The starting design is an 86-residue minibinder whose three helices lie against a largely hydrophobic, helical stretch of its target, a glycine zipper family protein from Flavobacteriales.

The target's sequence is: MKLNSLNNSASLPQDSKAFKKREQLKRLLEALGERDLPEETLIKVNTEIDNINTLPDTSNEKEQLKVIRKAYNKIVQTVVKDVKLVPKNYYRNMWLALGMSAFGVPFGTILGLGLDNMAYISIGLPFGMAIGVAIGAQMDKKAEKDGLQLNVEG

The binder starts out as: SPPGFWEAFADFVNDNGPPEVAPLIADHNGRIAAVARRTQRRIEEARRRLGGEAARRAHRRYTLEATAEILRLTAEFLRDVFRILQ

Predicted complex (target, then binder):
């Protein structure tokens, strides 16, 4: 079993978000095609490709972007779960959000309470993001070292 | 925070991790906000009822109590996150 091809989209402007996301997906699928994926994983990925390929020619850019984005995210989640393959910066982007909640919101809230001004939460958010990015970057580096990083941006 | 920040944050979370993580983040942020609101009320009440130094001492005490609870909630959040990510 092989990865399905991504059909030519109805005319999308090259500067549109939908075109850019479709090109990102195309690069992901090319990187996956160079790997030996289990048949179960290939079936799941091909289902998501087919969801894009069955999109009506009359779909506008916003509708196309929504479908492409959903399929991209599902394909990434599938390969991370099934075979531990990650795009570049996968953990960095995840931990950017996690760091805000795990370190930024708690620290900012404590600071706001101590200074009696909850606007100080805004100082905590970049602090938490920085810590999170550092954690995520270490996890990305480990994935690269282990040969589990796909040569595509996340 | 600007309006729309939390919507953009939620979109980013949904786009960049396992779907089980977003509810944990929402729950954690909600629990932190509840501690903050309760603590703010206690600080405001102390300011009205006490005065001067007594109000400042109460403010510091309530902030320390909130800090301890916030740290405990954060530890629980991280344990739940790592359970998902393992």
């Amino acid at each position: 079993m092989k990865l399905n091809s991504l059909n030519n989209s109805a005319s999308l402007p090259q500067d549109s978000k939908a075109f850019k996301k479709r090109e990102q997906l195309k690069r992901l699928l090319e990187a996956l095609g160079e790997r030996d994926l289990p048949e179960e994983t290939l079936i799941k990925v091909n289902t998501e490709i087919d969801n894009i390929n069955t999109l009506p020619d009359t779909s506008n850019e916003k509708e196309q972007l929504k479908v492409i984005r959903k399929a991209y995210n599902k394909i990434v989640q599938t390969v991370v779960k099934d075979v531990k393959l990650v795009p570049k910066n996968y953990y960095r982007n995840m931990w950017l959000a996690l760091g805000m909640s795990a370190f930024g919101v708690p620290f900012g809230t404590i600071l706001g309470l101590g200074l009696d001004n909850m606007a100080y939460i805004s100082i905590g958010l970049p602090f938490g993001m920085a810590i999170g990015v550092a954690i995520g970057a270490q996890m990305d580096k480990k994935a690269e070292k282990d040969g589990l990083q796909l040569n595509v941006e996340g | 925070s600007p309006p729309g920040f939390w919507e953009a944050f939620a979109d980013f979370v949904n786009d960049n991790g396992p779907p089980e993580v977003a509810p944990l983040i929402a729950d954690h942020n909600g629990r932190i906000a509840a501690v903050a609101r309760r603590t703010q009320r206690r600080i405001e009440e102390a300011r009205r009822r006490l005065g001067g130094e007594a109000a400042r001492r109460a403010h510091r005490r309530y902030t320390l109590e909130a800090t301890a609870e916030i740290l405990r909630l954060t530890a629980e959040f991280l344990r739940d996150v790592f359970r998902i990510l393992q």

On the binder's first helix, F5, F9 and F12 cover a target patch that includes L96, A97, M100 and L125, and the loop that follows passes the target's Q77. The second helix runs along the target from L98 to M118, with the binder's R47 forming a salt bridge to target D116. The third helix travels back, past the target's I110, P106 and A102, to W95. All the structures and outcomes described here are a model's predictions, and none has been measured.

Does T74Y, on the binder's third helix, favour or disfavour binding? It is predicted to disfavour it heavily. Threonine rests against the target's A102 and P106, whereas tyrosine keeps only A102. Further along the helix, the binder's L78 loses target A102, and its V81 and L85 lose target W95. The ring probably needs more room than the site offers and props the helix away. The starting design remains the parent sequence, the best so far and the basis for the next mutant.

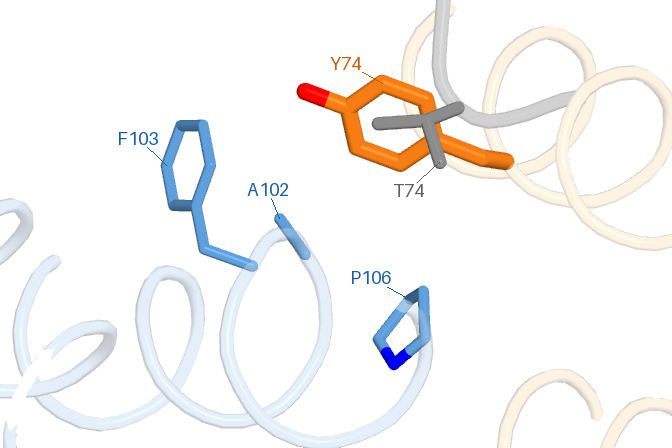
T74Y beside the target's A102, F103 and P106, with the old side chain in gray, the new one in orange and target residues in blue. Dashes in these pictures mark polar contacts in a single prediction; the text goes by what most predictions agree on, which may be fewer bonds.

Does I43M, on the second helix, leave the target bound more firmly than the parent sequence does? No, just as firmly, by the model's estimate. Isoleucine only grazes the target's L113, and the longer methionine settles against it. That extra contact seems to be worth little, and the mutation is not kept.

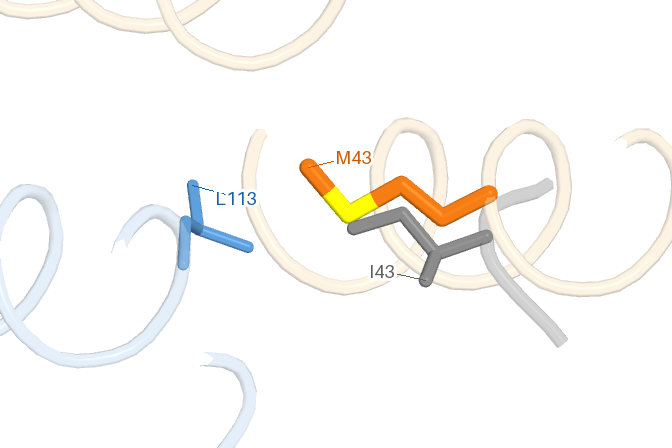
I43M and the target's L113.

Would I43A, shortening the same side chain, make the binder hold the target any differently? No, predicted binding is essentially unchanged. Alanine has no lasting contact with the target, and elsewhere the binder's V21 slips off target L98. With both longer and shorter residues tolerated, position 43 appears to contribute little. Isoleucine stays.

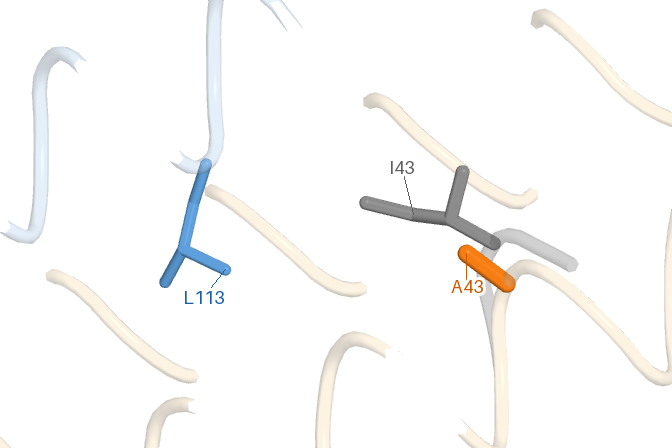
I43A and the target's L113.

Does S1A, at the binder's N-terminus, help or hinder binding? It is expected to do neither. Serine brushes the target's L125, while alanine finds no consistent partner. Chain ends are often mobile, which may be why so light a touch is dispensable. The parent sequence stands.

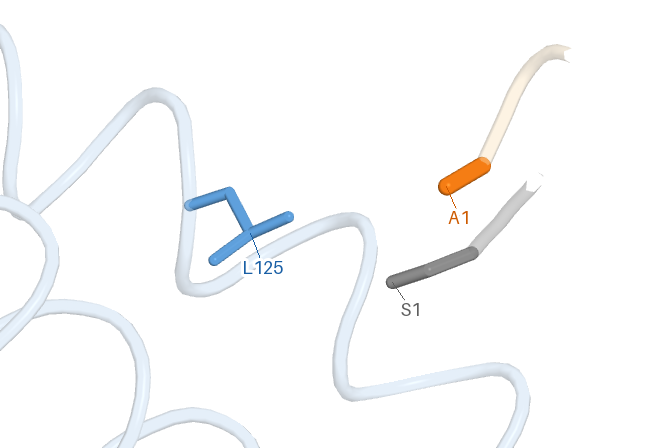
S1A near the target's L125.

Is the target held more firmly with T67V, on the third helix? No, the modelled hold is about the same. Valine resembles threonine in shape, with a methyl in place of the hydroxyl, and both lean on the target's I110. The hydroxyl seems unnecessary, but removing it brings no advantage, so threonine remains.

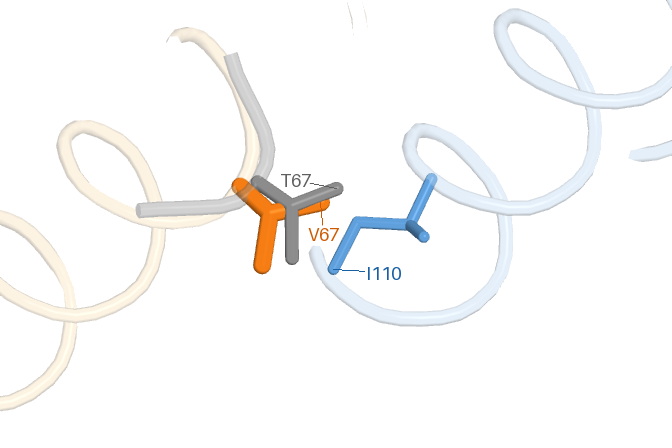
T67V beside the target's I110.

Would Q40R, on the second helix, change how strongly the target is bound? Not appreciably, in the prediction. Arginine keeps glutamine's contact with the target's M118 and also reaches its L113, while the binder's distant V81 loses target W95. A long polar side chain can lay its carbon stem against greasy neighbours, which may be all that either residue does here. The mutant is set aside.

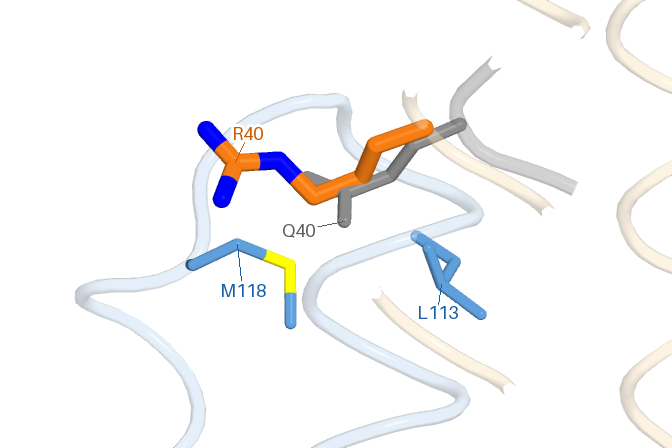
Q40R with the target's L113 and M118.

Does P19D, in the loop between the first two helices, favour or disfavour binding? It is predicted to favour it by a wide margin. Proline sits against the target's Q77, whereas aspartate makes a hydrogen bond to the target's N73. The binder's W6 also comes to rest on target M100 and L125, although its V21 loses target L98 and its V81 and L85 lose target W95.

A carboxylate is a natural partner for the amide side chains on this polar stretch of the target. Removing proline may also free the backbone and let the first helix settle differently, though this mutant cannot separate the two effects. P19D is carried forward into the parent sequence.

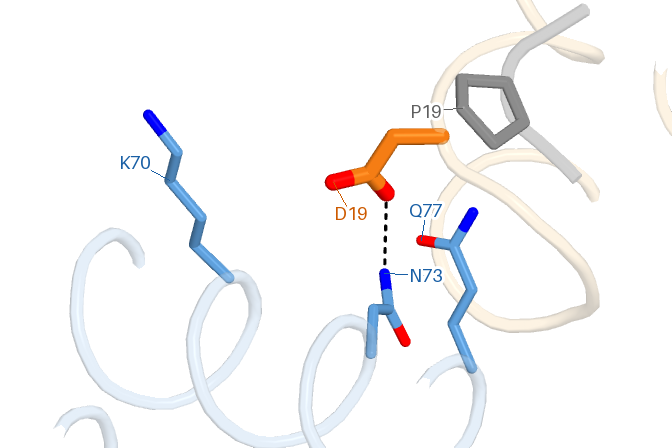
P19D with the target's K70, N73 and Q77.

Does T74S, on the third helix, leave the target bound more firmly than this new parent sequence does? No, the computed grip is much the same. Threonine now leans on the target's A102, and the smaller serine only skims A102 and P106. Meanwhile the binder's L78 gains target F103, its D19 moves its hydrogen bond from target N73 to Q77, and its D15 trades a salt bridge with target K21 for a hydrogen bond to N73. These polar partners seem able to reshuffle at little cost. Threonine is retained.

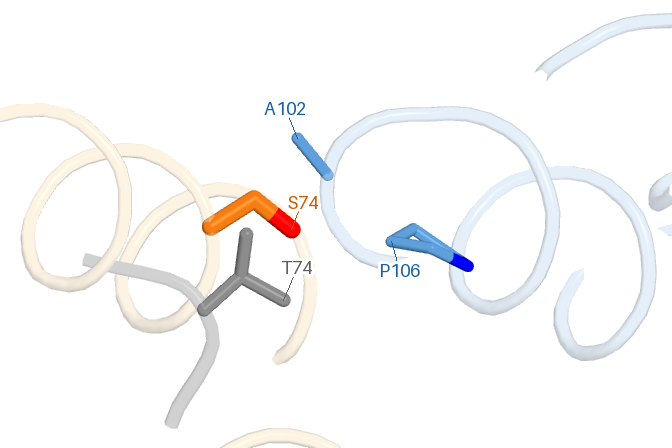
T74S beside the target's A102 and P106.

Would T74W bind the target any differently from the parent sequence? Yes, far more weakly, the model predicts. Tryptophan stays against the target's A102 and even adds a hydrogen bond to its backbone, but the binder's L78 loses A102, as it does with tyrosine. The binder's V21 regains target L98, and its D15 and D19 switch partners just as they do with serine. Since that switch is harmless in the serine mutant, bulk is the likelier culprit: a new hydrogen bond probably cannot pay for wedging a large ring between close helices. The mutation is dropped.

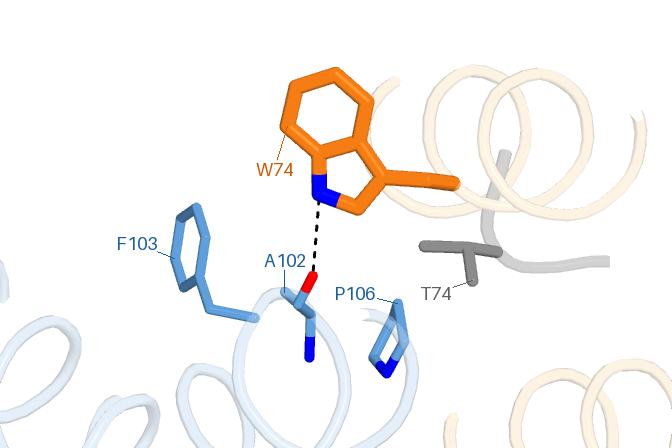
T74W beside the target's A102, F103 and P106.

Does D19F, back in the loop, work for or against binding? Against it, according to the prediction. The hydrogen bond to the target's N73 disappears, and phenylalanine lies on the target's Y90, N93 and M94 instead. The binder's P18 gains target Y72 and N73, and its F5 gains target V105, but its W6 leaves target M100 and L125 and its F12 leaves target A97. The ring seems to find a new berth at the expense of the first helix's fit. Aspartate stays.

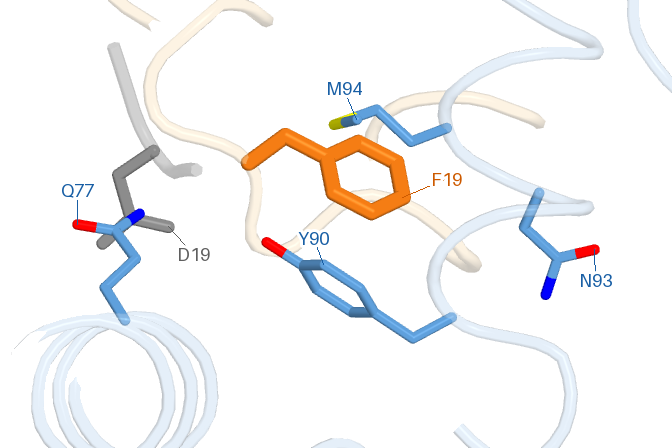
D19F with the target's Q77, Y90, N93 and M94, the old binder overlaid on the new pose.

Is the target bound more firmly with G17V, in the same loop? Yes, predicted binding is firmer. Glycine makes only glancing contact with the target's Y90 and M94, and valine is similarly light on the target's N73, M94 and A97, so its own contacts do not explain the gain.

Elsewhere, the binder's D11 forms a salt bridge with target R69, and its P18 meets target M94. At target S101, the binder's N29 gains a hydrogen bond as its I25 loses contact. Valine restricts the backbone much more than glycine does, and may steady the loop in a shape that suits these interactions. G17V joins P19D in the parent sequence.

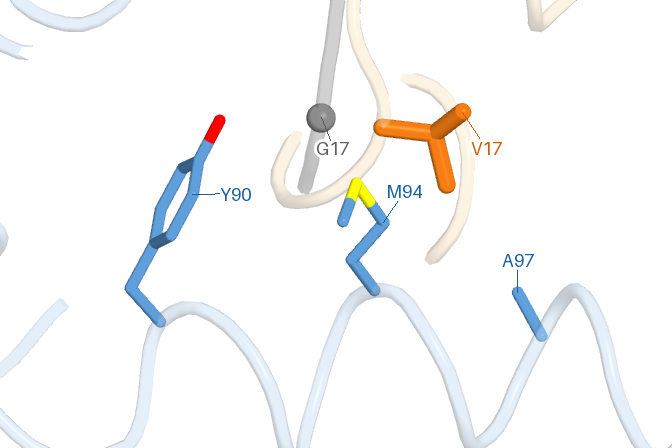
G17V with the target's Y90, M94 and A97.

Would L78V, on the third helix, alter the hold on the target? No, it is modelled as essentially equal. Leucine rests on the target's A102, which the shorter valine scarcely reaches. This suggests that loosening this contact is not enough to explain the damage done by rings at binder position 74. Leucine is kept.

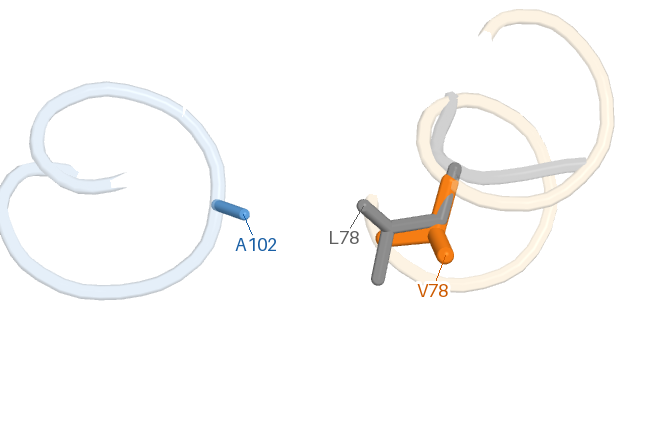
L78V and the target's A102.

Does H59Y, early in the third helix, favour or disfavour binding? Neither, in the model. Histidine lies against the target's D116 and hydrogen bonds to the backbone of its L113. Tyrosine does the same and also bonds to the target backbone at G114 and D116. Such bonds often just replace bonds to water, which could explain the lack of benefit. The parent sequence is unchanged.

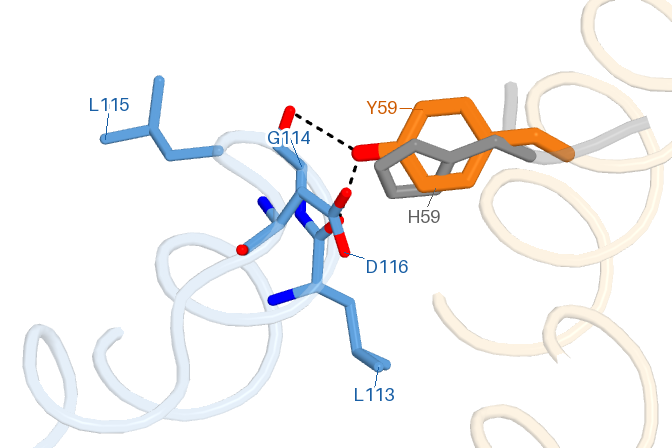
H59Y with the target's L113, G114, L115 and D116.

Does H59N give a firmer hold than the parent sequence? No, the expected hold is about as firm. Asparagine gives up both the backbone hydrogen bond and the contact with target D116, leaving a faint touch on target L113. Since neither adding nor removing bonds matters much, position 59 looks peripheral. Histidine remains.

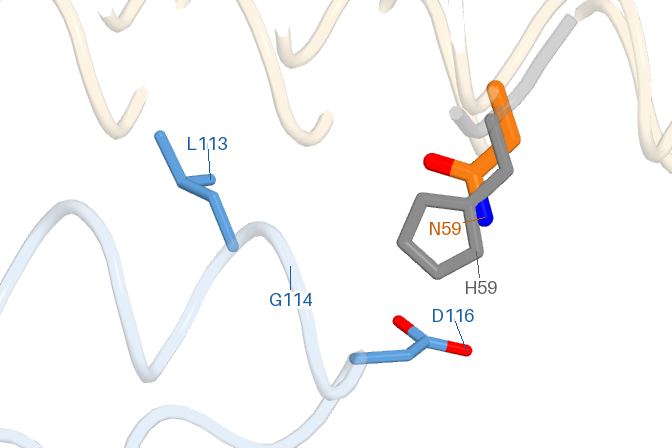
H59N with the target's L113, G114 and D116.

Would Q40K, on the second helix, make any difference to binding? Essentially none is predicted. Lysine lies against the target's M118 just as glutamine does. Over at target Q77, the binder's E20 gains a hydrogen bond while its P18 loses contact. As with arginine, the positive charge finds no salt bridge, and the mutation is not adopted.

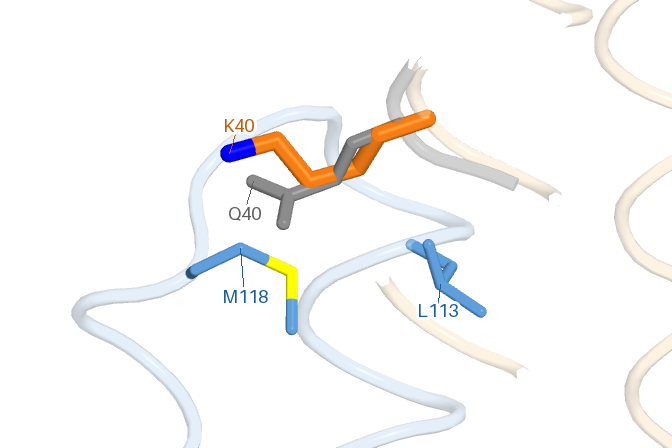
Q40K with the target's L113 and M118.

Does Q40M strengthen or weaken binding? The model says it does neither. Methionine preserves the contact with the target's M118, with no changes elsewhere. A hydrophobic side chain might seem a better match for that partner, but polar, charged and nonpolar residues of reasonable length apparently serve equally well. Glutamine stays.

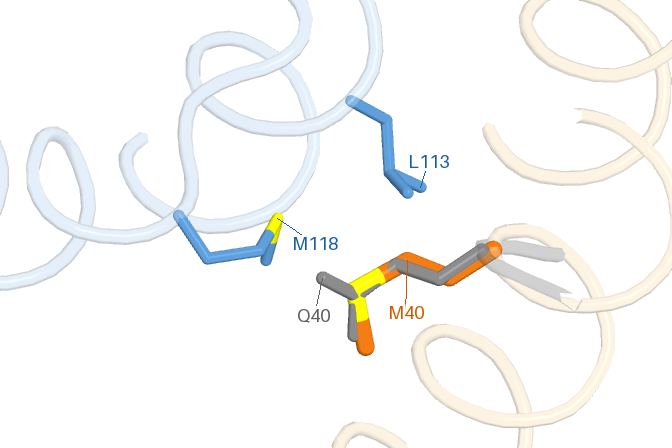
Q40M with the target's L113 and M118.

Is the target gripped more tightly with A36V, on the second helix? No, about as tightly, by the computed result. Valine turns alanine's marginal contacts with the target's T109, L113 and M118 into proper packing, and the binder's I32 gains target P106. However, the binder's N29 loses its hydrogen bond to target S101, and its I70 loses target T109. The gains and losses may cancel, and alanine is retained.

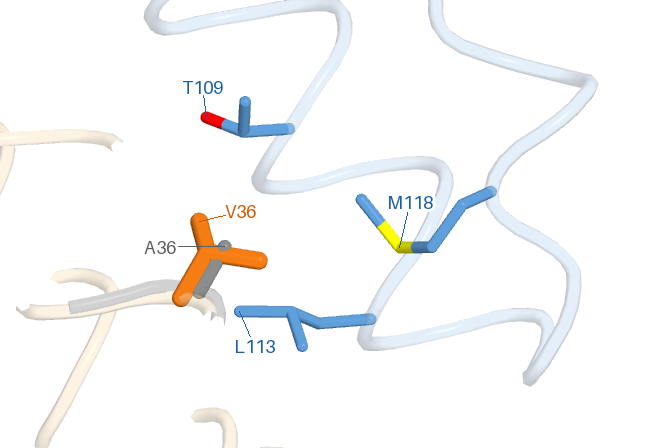
A36V with the target's T109, L113 and M118.

Would T67M, on the third helix, bind any differently from the parent sequence? No, its predicted strength is similar. Methionine, like threonine and valine, sits against the target's I110, and its extra length finds no additional partner. This site appears to have room for several shapes, and the mutation is left out.

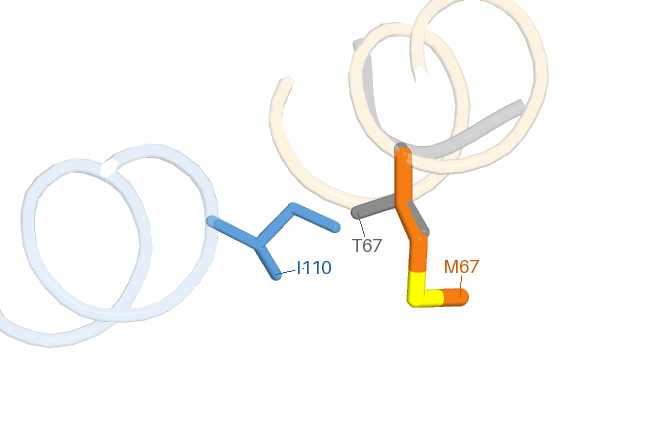
T67M beside the target's I110.

Does T74S favour or disfavour binding now that the parent sequence includes G17V? It is again predicted to do neither. Threonine's contact with the target's A102 gives way to a light brush against A102 and P106, this time with no reshuffling elsewhere. Threonine's methyl group seems dispensable, but serine offers no gain and is not kept.

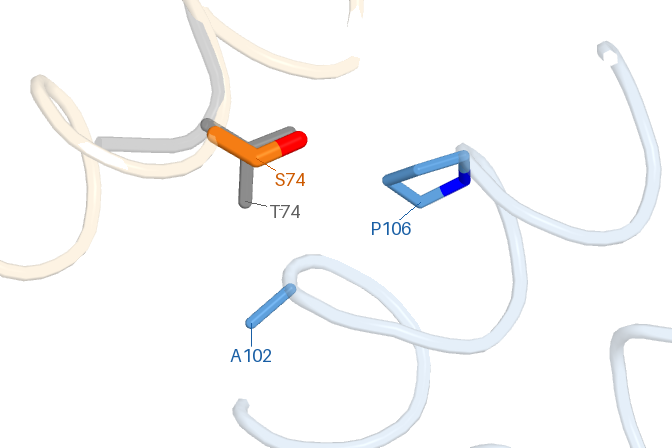
T74S with the target's A102 and P106.

The best design overall carries P19D and G17V, and is predicted to bind far better than the starting design, with a confidently modelled interface.

Its sequence is: SPPGFWEAFADFVNDNVPDEVAPLIADHNGRIAAVARRTQRRIEEARRRLGGEAARRAHRRYTLEATAEILRLTAEFLRDVFRILQ

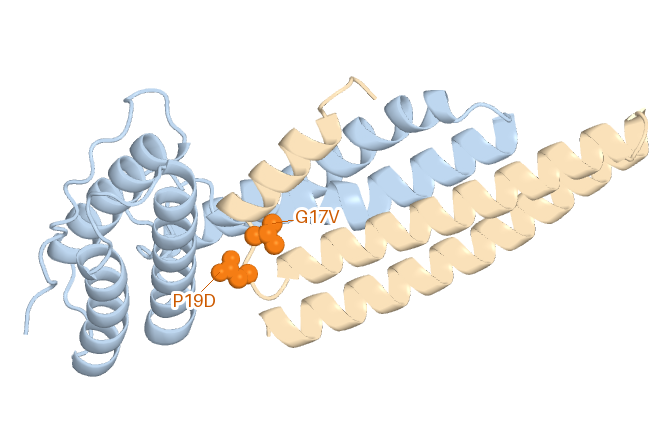
The whole final complex, with the target in pale blue, the binder in pale orange and the side chains that differ from the start as orange spheres.

For this target, the predictions favour a long hydrophobic face with a polar patch beside it. The binder's aromatic F5, W6, F9 and F12 cover the target around A97, M100 and L125. Its I25, I32, I70, F77, V81, F82 and L85 follow the target from M94 to I110, while its H28 and N29 hydrogen bond to target S101 and its R47 pairs with target D116. None of these binder residues is mutated here, so their importance is inferred from the structure alone.

The predicted gains come from the loop after the first helix. Binder position 19 does better with aspartate, within reach of the target's N73 and Q77, than with proline or phenylalanine, and position 17 does better with valine than with glycine. Nearby, the binder's acidic D11 and D15 meet the target's basic K17, K21 and R69. By contrast, binder positions 1, 36, 40, 43, 59, 67 and 78 accept the substitutions tried, and extra contacts there bring no clear predicted reward.

Above all, the predictions favour keeping binder position 74 small, as threonine or serine, where it faces the target's A102. They argue against an aromatic ring there, and against trading the loop's aspartate for one, even when the ring makes new contacts of its own.